# Tuning a nanobody against a Pseudomonas DUF1902 protein

The target, a DUF1902 domain-containing protein from the Pseudomonas aeruginosa group: MATFTVIEVDYDVGVCKVCIDLPNGGQDIIPIDPYSICASDDATEAQIRDAIAQLVEARLYQLFPPPAPRPQALLDMIGKSYSSGA

The starting binder, a 122-residue nanobody: EVQLQASGGGLVQAGGSLRLSCAASGSIDFIPMMAWYRQSPGKERELVAKSISVRTDYADSVKGRFTISNDAAKNTVDLQMNSLKPEDTAVYYCNAKVLVRSGIDFERYDVWGQGTQVTVSS

Predicted starting complex, target first:
């Protein structure tokens, strides 16, 4: 999994910046809405970490998507006829 | 370049309603804040309402009468103005804080739209 660091929090503007150490050795910064990360002022560091981690994983999926699926089953359908609605 | 386009102003009788709309366009990566300001002749521009994510803030003089709402998918912010008074007569300006990617980081910009006149007659 990737390492991330919170590098800026500005509640007055509504920006949180997180720096992600990428698997390829590079870095990427994502802006986050700090008000979307937790439900209350009582949120723990662990709760906030887990919320940010979900956003980091989503960003990594965008940057390093898995290969598009190419199921053999679709190839096996070539030339076969089907009815819609069944 | 980021641009803001405001619309919806006009002339209305006291007690009436207007809805202002502001749309952001251009190369935008993140808009954390959108706001409405107003300026009457001879006065300083003043904050009317601002929207930061799910949080809203209003000038005391408009609380209970004005409602700010945003649509992050469309990069728009609206101001619903009810129970209008002659004192609400002003030029209304849309404002946004925007982030635009620059390298691996982001630059912040403070962007203003052109004003739209609201006139409330007694």

The site centred on the target's strands, which carried charged E8, D10, K17 and D28 alongside nonpolar V15, I29 and P31. Loop residues D12, V13 and D33 and the helical Y35 extended it. The binder's CDR1 lay over the target's V13, V15 and P31, CDR2 met Y35, and CDR3 reached I29 and the charged strand residues. Numbering is sequential along each chain, rather than following an antibody scheme.

Every structure and binding outcome here was computed, and none was measured. Each trial changed the best design so far, the incumbent, and was compared with it.

## The aromatic contacts and their polar neighbours

Trial 1 made F30Y in CDR1, where the phenylalanine rested on the target's V15, P31 and D33. The variant showed no change in predicted affinity and was not kept. Tyrosine still covered V15 and P31 and hydrogen-bonded to the D33 backbone, so the hydroxyl seemed to fit without paying a dividend.

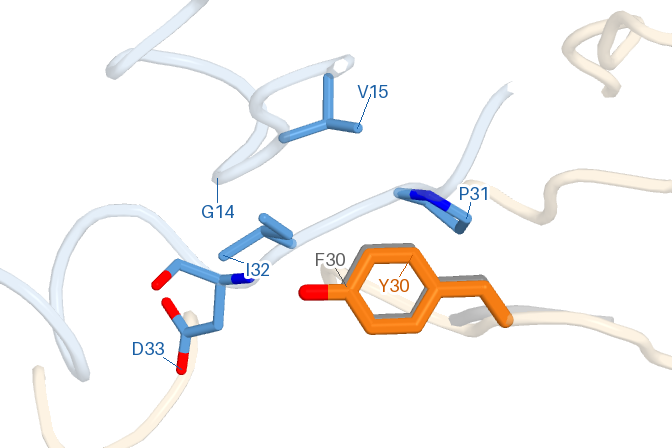
F30Y beside target V15, P31 and D33, with the old side chain in gray, the new one in orange and the target's residues in blue. Dashes in these pictures mark polar contacts in a single prediction; only those that persist from model to model count as bonds in the text.

Trial 2 tried R108Y, replacing a CDR3 arginine that formed salt bridges with the target's E8 and D10. With this change, modelled binding came out about equal, and the incumbent stayed. Tyrosine hydrogen-bonded to E8 and leaned on K17, while binder F106 lost its backbone hydrogen bond to K17. The new contacts may have offset the lost ones.

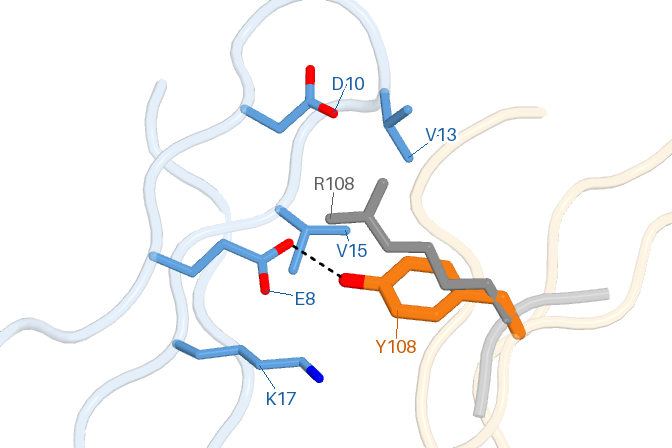
R108Y with target E8, D10 and K17.

Trial 3 combined R55K, D105S and R108K. R55 had lain against the target's Y35, D105 had paired with K17 and touched I29, and R108 had bridged to E8 and D10. In their presence, predicted binding appeared greatly diminished. No reliable pose emerged. Serine could not have kept the K17 salt bridge, but any of the changes might have contributed.

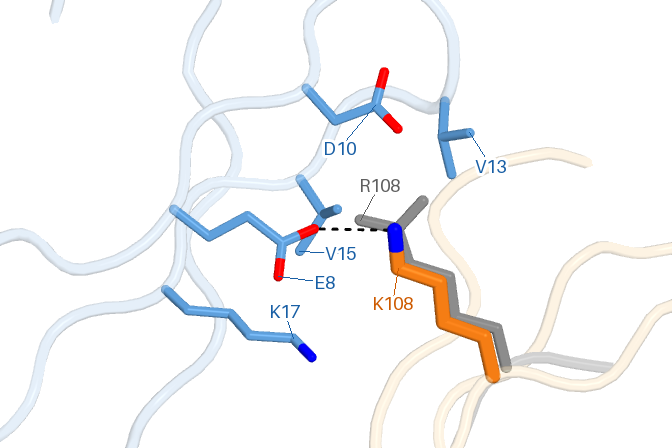
R108K with target E8, D10 and K17.

Trial 4 made S53T in CDR2, where serine hydrogen-bonded to the target's D33 and touched Y35. This form was predicted to grip the target less tightly. Its placement was too uncertain to read contacts from. Threonine retains a hydroxyl, so its extra methyl may have crowded the spot or turned that hydroxyl away.

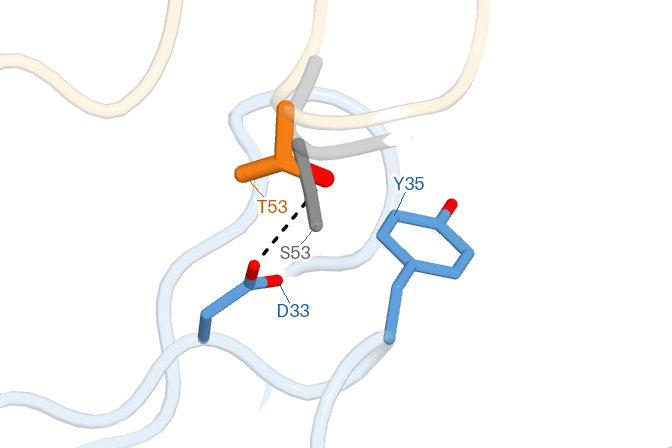
S53T next to target D33 and Y35.

Trial 5 tried F106Y in CDR3. The phenylalanine sat on the target's I29 and P31, and its backbone hydrogen-bonded to K17. Versus the incumbent, the variant was predicted to be the stronger binder, and it took over. Tyrosine made the same contacts, which left the gain unexplained here, although later models showed it hydrogen-bonding to the I29 backbone.

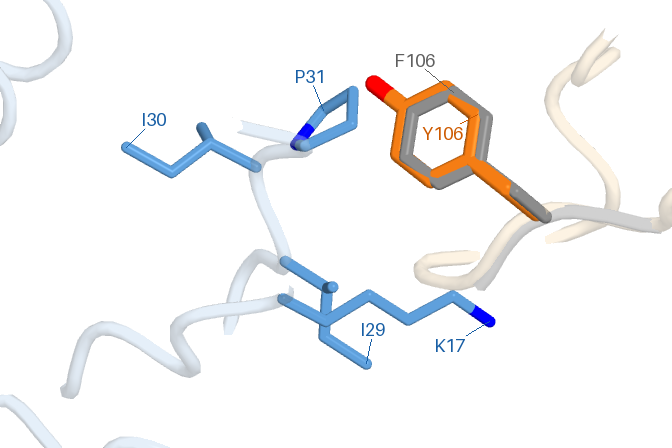
F106Y with target K17, I29 and P31.

## CDR1 and the surrounding loops

Trial 6 brought together F30Y, P32G and V54H. F30 touched the target's V15, P31, I32 and D33, binder P32 lay on V13, G14 and V15, and V54 had no consistent partner. The variant was a better binder in the predictions and became the incumbent.

Y30 now hydrogen-bonded to the target backbone at G14, I32 and D33, G32 only grazed the surface, and H54 met Y35. Binder M33 also gained a backbone-to-backbone hydrogen bond with V13, and I52 reached D12. Removing the rigid proline may have let CDR1 settle against the target's loop. F30Y alone had been neutral on the starting design, but the share due to each change remained unknown.

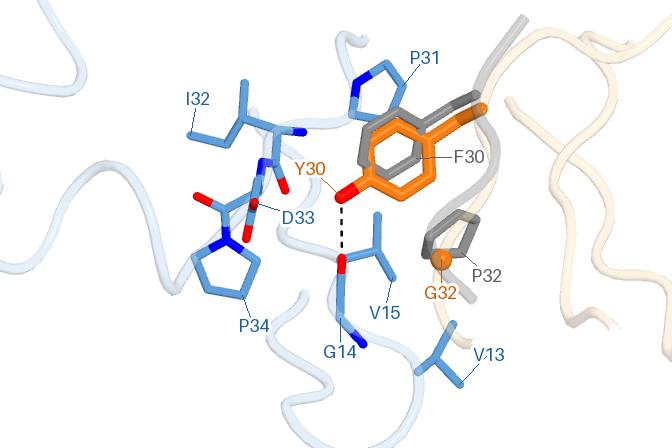
F30Y and P32G beside target V13, G14, V15, P31, I32 and D33.

Trial 7 made Y30R, D105P and Y106G. Y30 was nestled among the target's G14, V15, P31 and I32, D105 paired with K17, and Y106 covered I29 and P31. Against the target, the variant showed a large loss in computed affinity. It could not be placed with confidence. Giving up aromatic packing and a salt bridge, while altering CDR3's backbone flexibility, was probably too much at once.

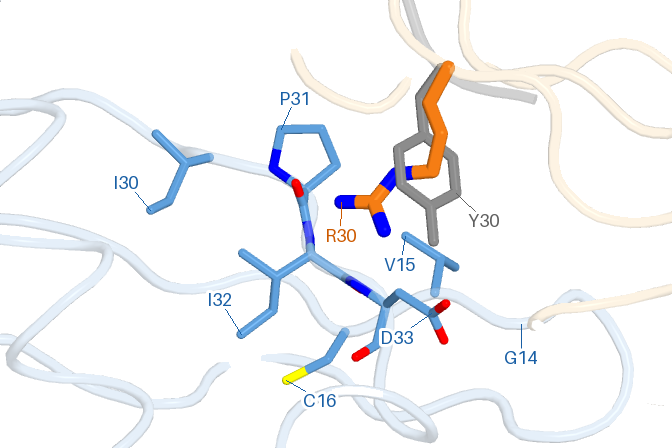
Y30R, with the variant laid onto the earlier design's pose, near target G14, V15, P31 and I32.

Trial 8 paired S53T with Y106R, changing the serine bonded to the target's D33 and the ring over I29 and P31. With both, predicted binding came out far weaker than for the incumbent. Again there was no dependable pose. S53T had already hurt alone, and arginine was plausibly a poor cover for a nonpolar patch beside the target's positive K17.

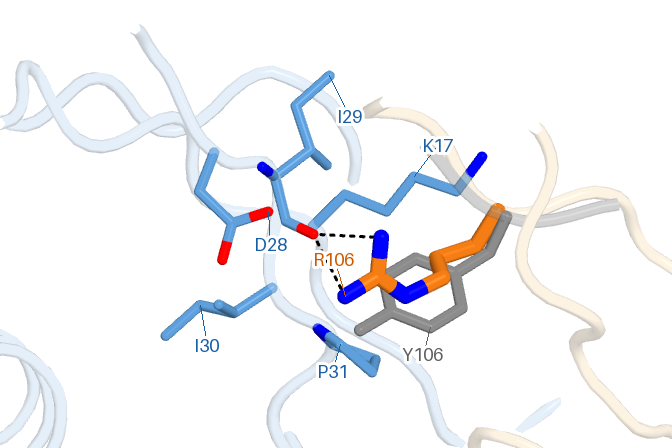
Y106R with target K17, I29 and P31.

Trial 9 tried M33R and R55Y. Binder M33 held the target's V13 through a backbone hydrogen bond, and R55 lay on Y35. In their presence, modelled binding appeared enhanced, and both were carried forward. R33 kept the backbone bond and added packing on V13, while Y55 stayed on Y35. Arginine's long stem may have suited the valine, and a ring the target's tyrosine, but neither change was tested alone.

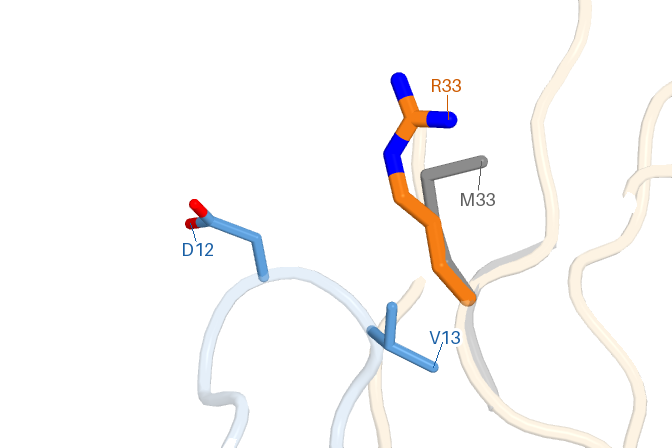
M33R beside target D12 and V13.

## Around the target's D12 and V13

Trial 10 combined I52V, K97V and Y109L. I52 touched the target's D12 and Y35, K97 touched V13, and Y109 made no lasting contact. This form was predicted to grip just as tightly, so the incumbent stood. V52 reached only Y35, V97 still met V13, and L109 remained uninvolved. Binder Y106 lost a hydrogen bond to the I29 backbone, and R108 its packing on D10, at no evident cost. Lysine's charge seemed dispensable beside nonpolar V13.

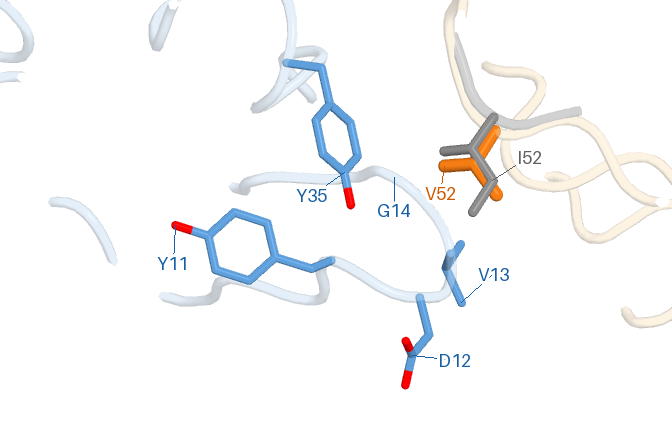
I52V near target D12, V13 and Y35.

Trial 11 isolated I52V, shortening the side chain that spanned the target's D12 and Y35. Versus the incumbent, it was probably an equally good binder by prediction, and it was not kept. Valine held on to Y35 and let go of D12, suggesting that the D12 contact was worth little.

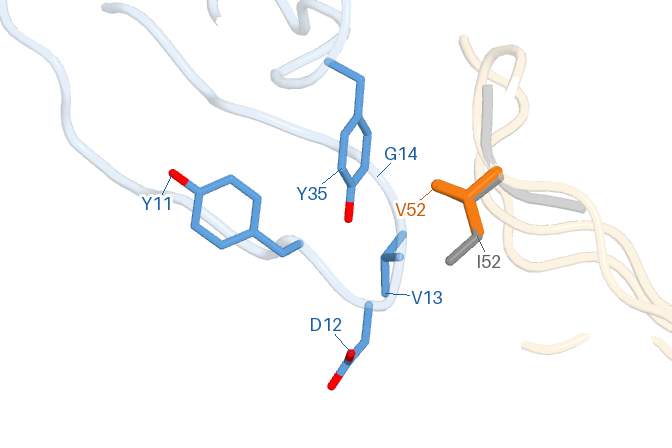
I52V on its own, with target D12 and Y35.

Trial 12 joined I52V, at that same D12 and Y35 contact, to Y109L, at a position with no regular target partner. In the model, this was as good a binder as the incumbent, which remained. V52 again touched only Y35, L109 found no steady partner, and binder Y30 gained a hydrogen bond to the target's D33 backbone. Both positions seemed tolerant of these substitutions.

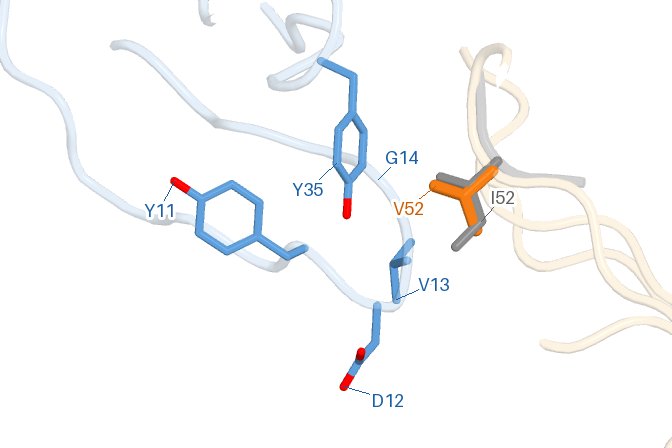
I52V from the paired variant, near target D12 and Y35.

## CDR3 and the target's strands

Trial 13 made G32A and L99A. G32 just brushed the target's V13, and L99 lay lightly against V15, K17 and P31. The variant suffered a large loss in predicted affinity. No trustworthy pose was found, and such faint contacts did not explain the drop. Alanine may have disturbed a backbone shape that glycine allowed, or leucine may have been propping up CDR3.

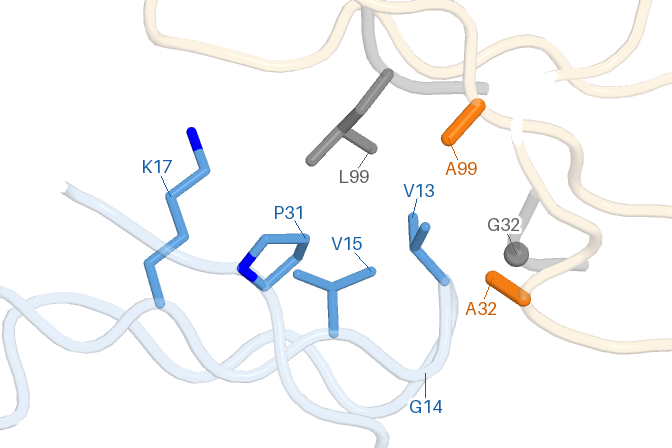
G32A and L99A with target V13, V15, K17 and P31.

Trial 14 tried Y55L, at the ring lying on the target's Y35, with L99V, at the leucine skimming V15, K17 and P31. With these, computed binding came out much weaker. L55 still touched Y35, while V99 grazed only P31. So small a shift in contacts was no clear explanation, though lost aromatic packing or reduced support for CDR3 could have mattered.

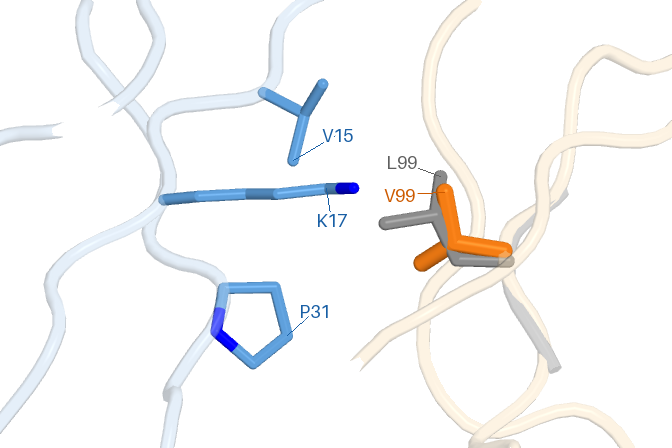
L99V near target V15, K17 and P31.

Trial 15 made R101F. The arginine formed a salt bridge with the target's D28 and a hydrogen bond to the I29 backbone, despite sitting near the positive R59. With phenylalanine present, predicted binding appeared sharply diminished. F101 found no stable contact, and binder I104 lost both its packing on Q27 and I29 and its backbone bond to I29. Arginine had probably pinned this part of CDR3 to the strand, a benefit outweighing any repulsion from R59.

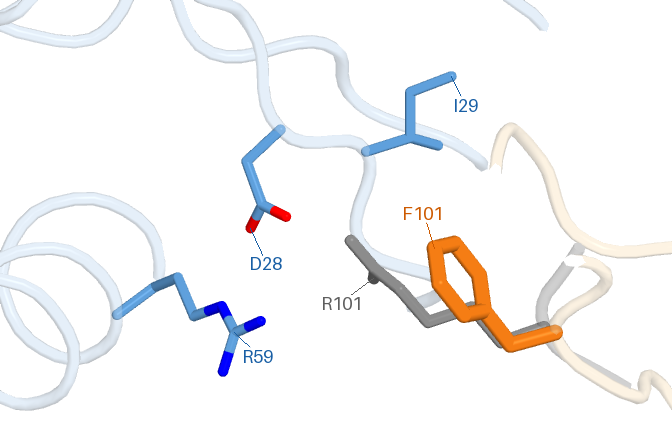
R101F with target D28, I29 and R59.

## Position 30 and the Y35 patch

Trial 16 combined Y30F, S53D and I104V. Y30 hydrogen-bonded to the target's G14 backbone, S53 bonded to D33, and I104 lay along Q27 and I29, pairing backbones with the latter. This form was predicted to grip far less tightly.

F30 kept its packing but lacked the hydrogen bond, D53 put a negative charge beside the target's D33, and V104 touched only D28. Binder R33, I52 and H54 also lost packing contacts, and R108 moved close to the like-charged K17. Charge repulsion and a loosened CDR3 were plausible causes, though the trial could not separate them.

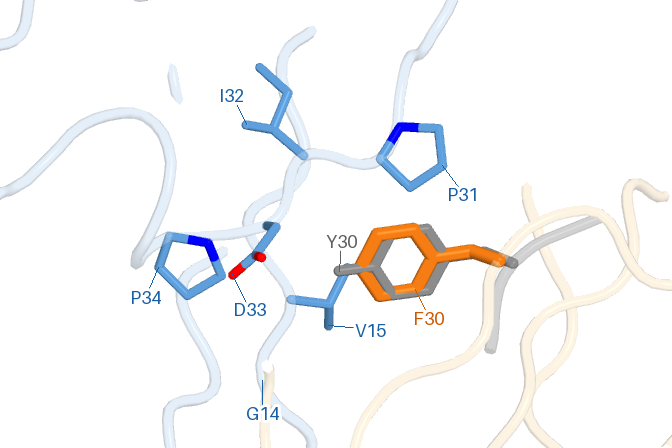
Y30F beside target G14, V15, P31, I32 and D33.

Trial 17 made Y30T, I52R and Y55M. Y30 covered the target's G14, V15, P31 and I32, I52 touched D12 and Y35, and Y55 rested on Y35. Versus the incumbent, the variant was predicted to be the weaker binder.

T30 reached only P31, and M55 stayed on Y35. R52 gained a salt bridge with the target's D33 and a bond to the G14 backbone, and binder K50 paired with D12, while S53 slipped off Y35. The new polar contacts apparently could not repay the lost aromatic packing.

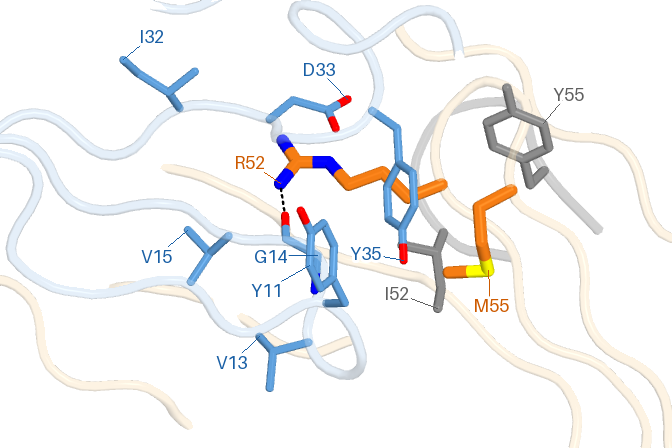
I52R and Y55M with target G14, D33 and Y35.

Trial 18 paired Y30G with Y55L, replacing the rings over the target's V15 and P31 and against Y35. By computation, this was a far worse binder than the incumbent. G30 made no sustained contact, and L55 remained on Y35. Binder L99 settled onto V15 and P31, while Y106 lost its bond to the I29 backbone. The emptied position 30 was a likely cause, but Y55L had also featured in trial 14's large loss.

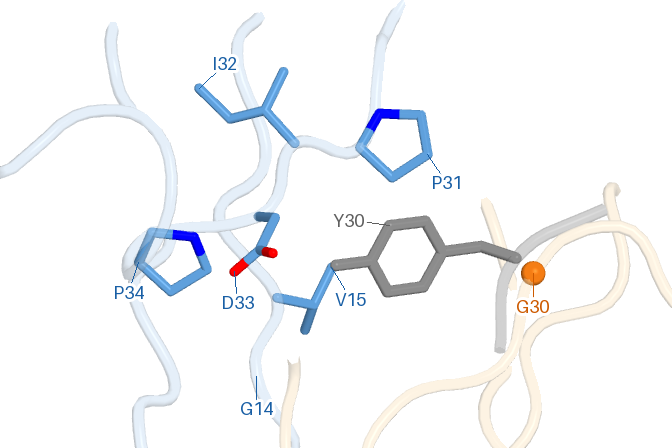
Y30G near target G14, V15, P31 and I32.

## What this target wants

The best design came from trial 9 and carried F30Y, P32G, M33R, V54H, R55Y and F106Y. It was predicted to bind far better than the start, with moderate confidence in its modelled interface.

Its sequence: EVQLQASGGGLVQAGGSLRLSCAASGSIDYIGRMAWYRQSPGKERELVAKSISHYTDYADSVKGRFTISNDAAKNTVDLQMNSLKPEDTAVYYCNAKVLVRSGIDYERYDVWGQGTQVTVSS

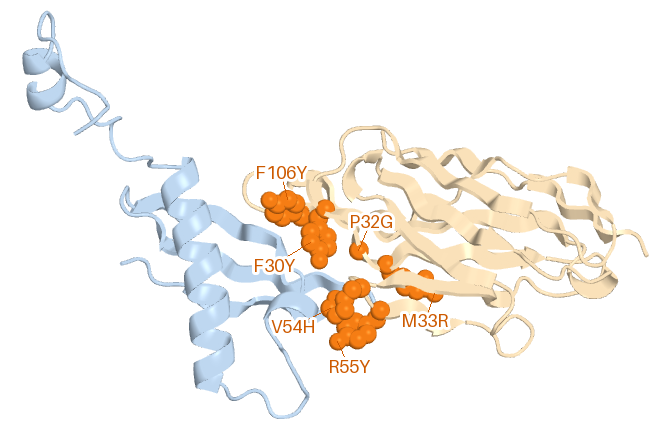
The whole final complex, with the target in pale blue, the binder in pale orange and the side chains that differ from the start as orange spheres.

The predictions favored aromatic cover for the target's nonpolar patches: binder Y30 over V15 and P31, Y106 over I29 and P31, and H54 and Y55 against Y35. They also favored backbone pairing from R33 to the target's V13, with glycine just before it, and from I104 to I29. Among these side chains, only Y106 was shown to help on its own.

The clearest polar preferences were arginine at binder position 101, facing the target's D28, and a small serine at 53, facing its D33. D105 complemented the target's K17, and R108 its E8 and D10, although tyrosine served about as well at 108. Positions 52, 97 and 109 accepted the aliphatic substitutions tried.

The predictions argued against phenylalanine at 101 and threonine at 53. With less certainty, since these changes came in combinations, they also disfavored removing the rings at 30, 55 or 106, shrinking L99 or I104, replacing G32 or D105, and placing an acid beside the target's D33.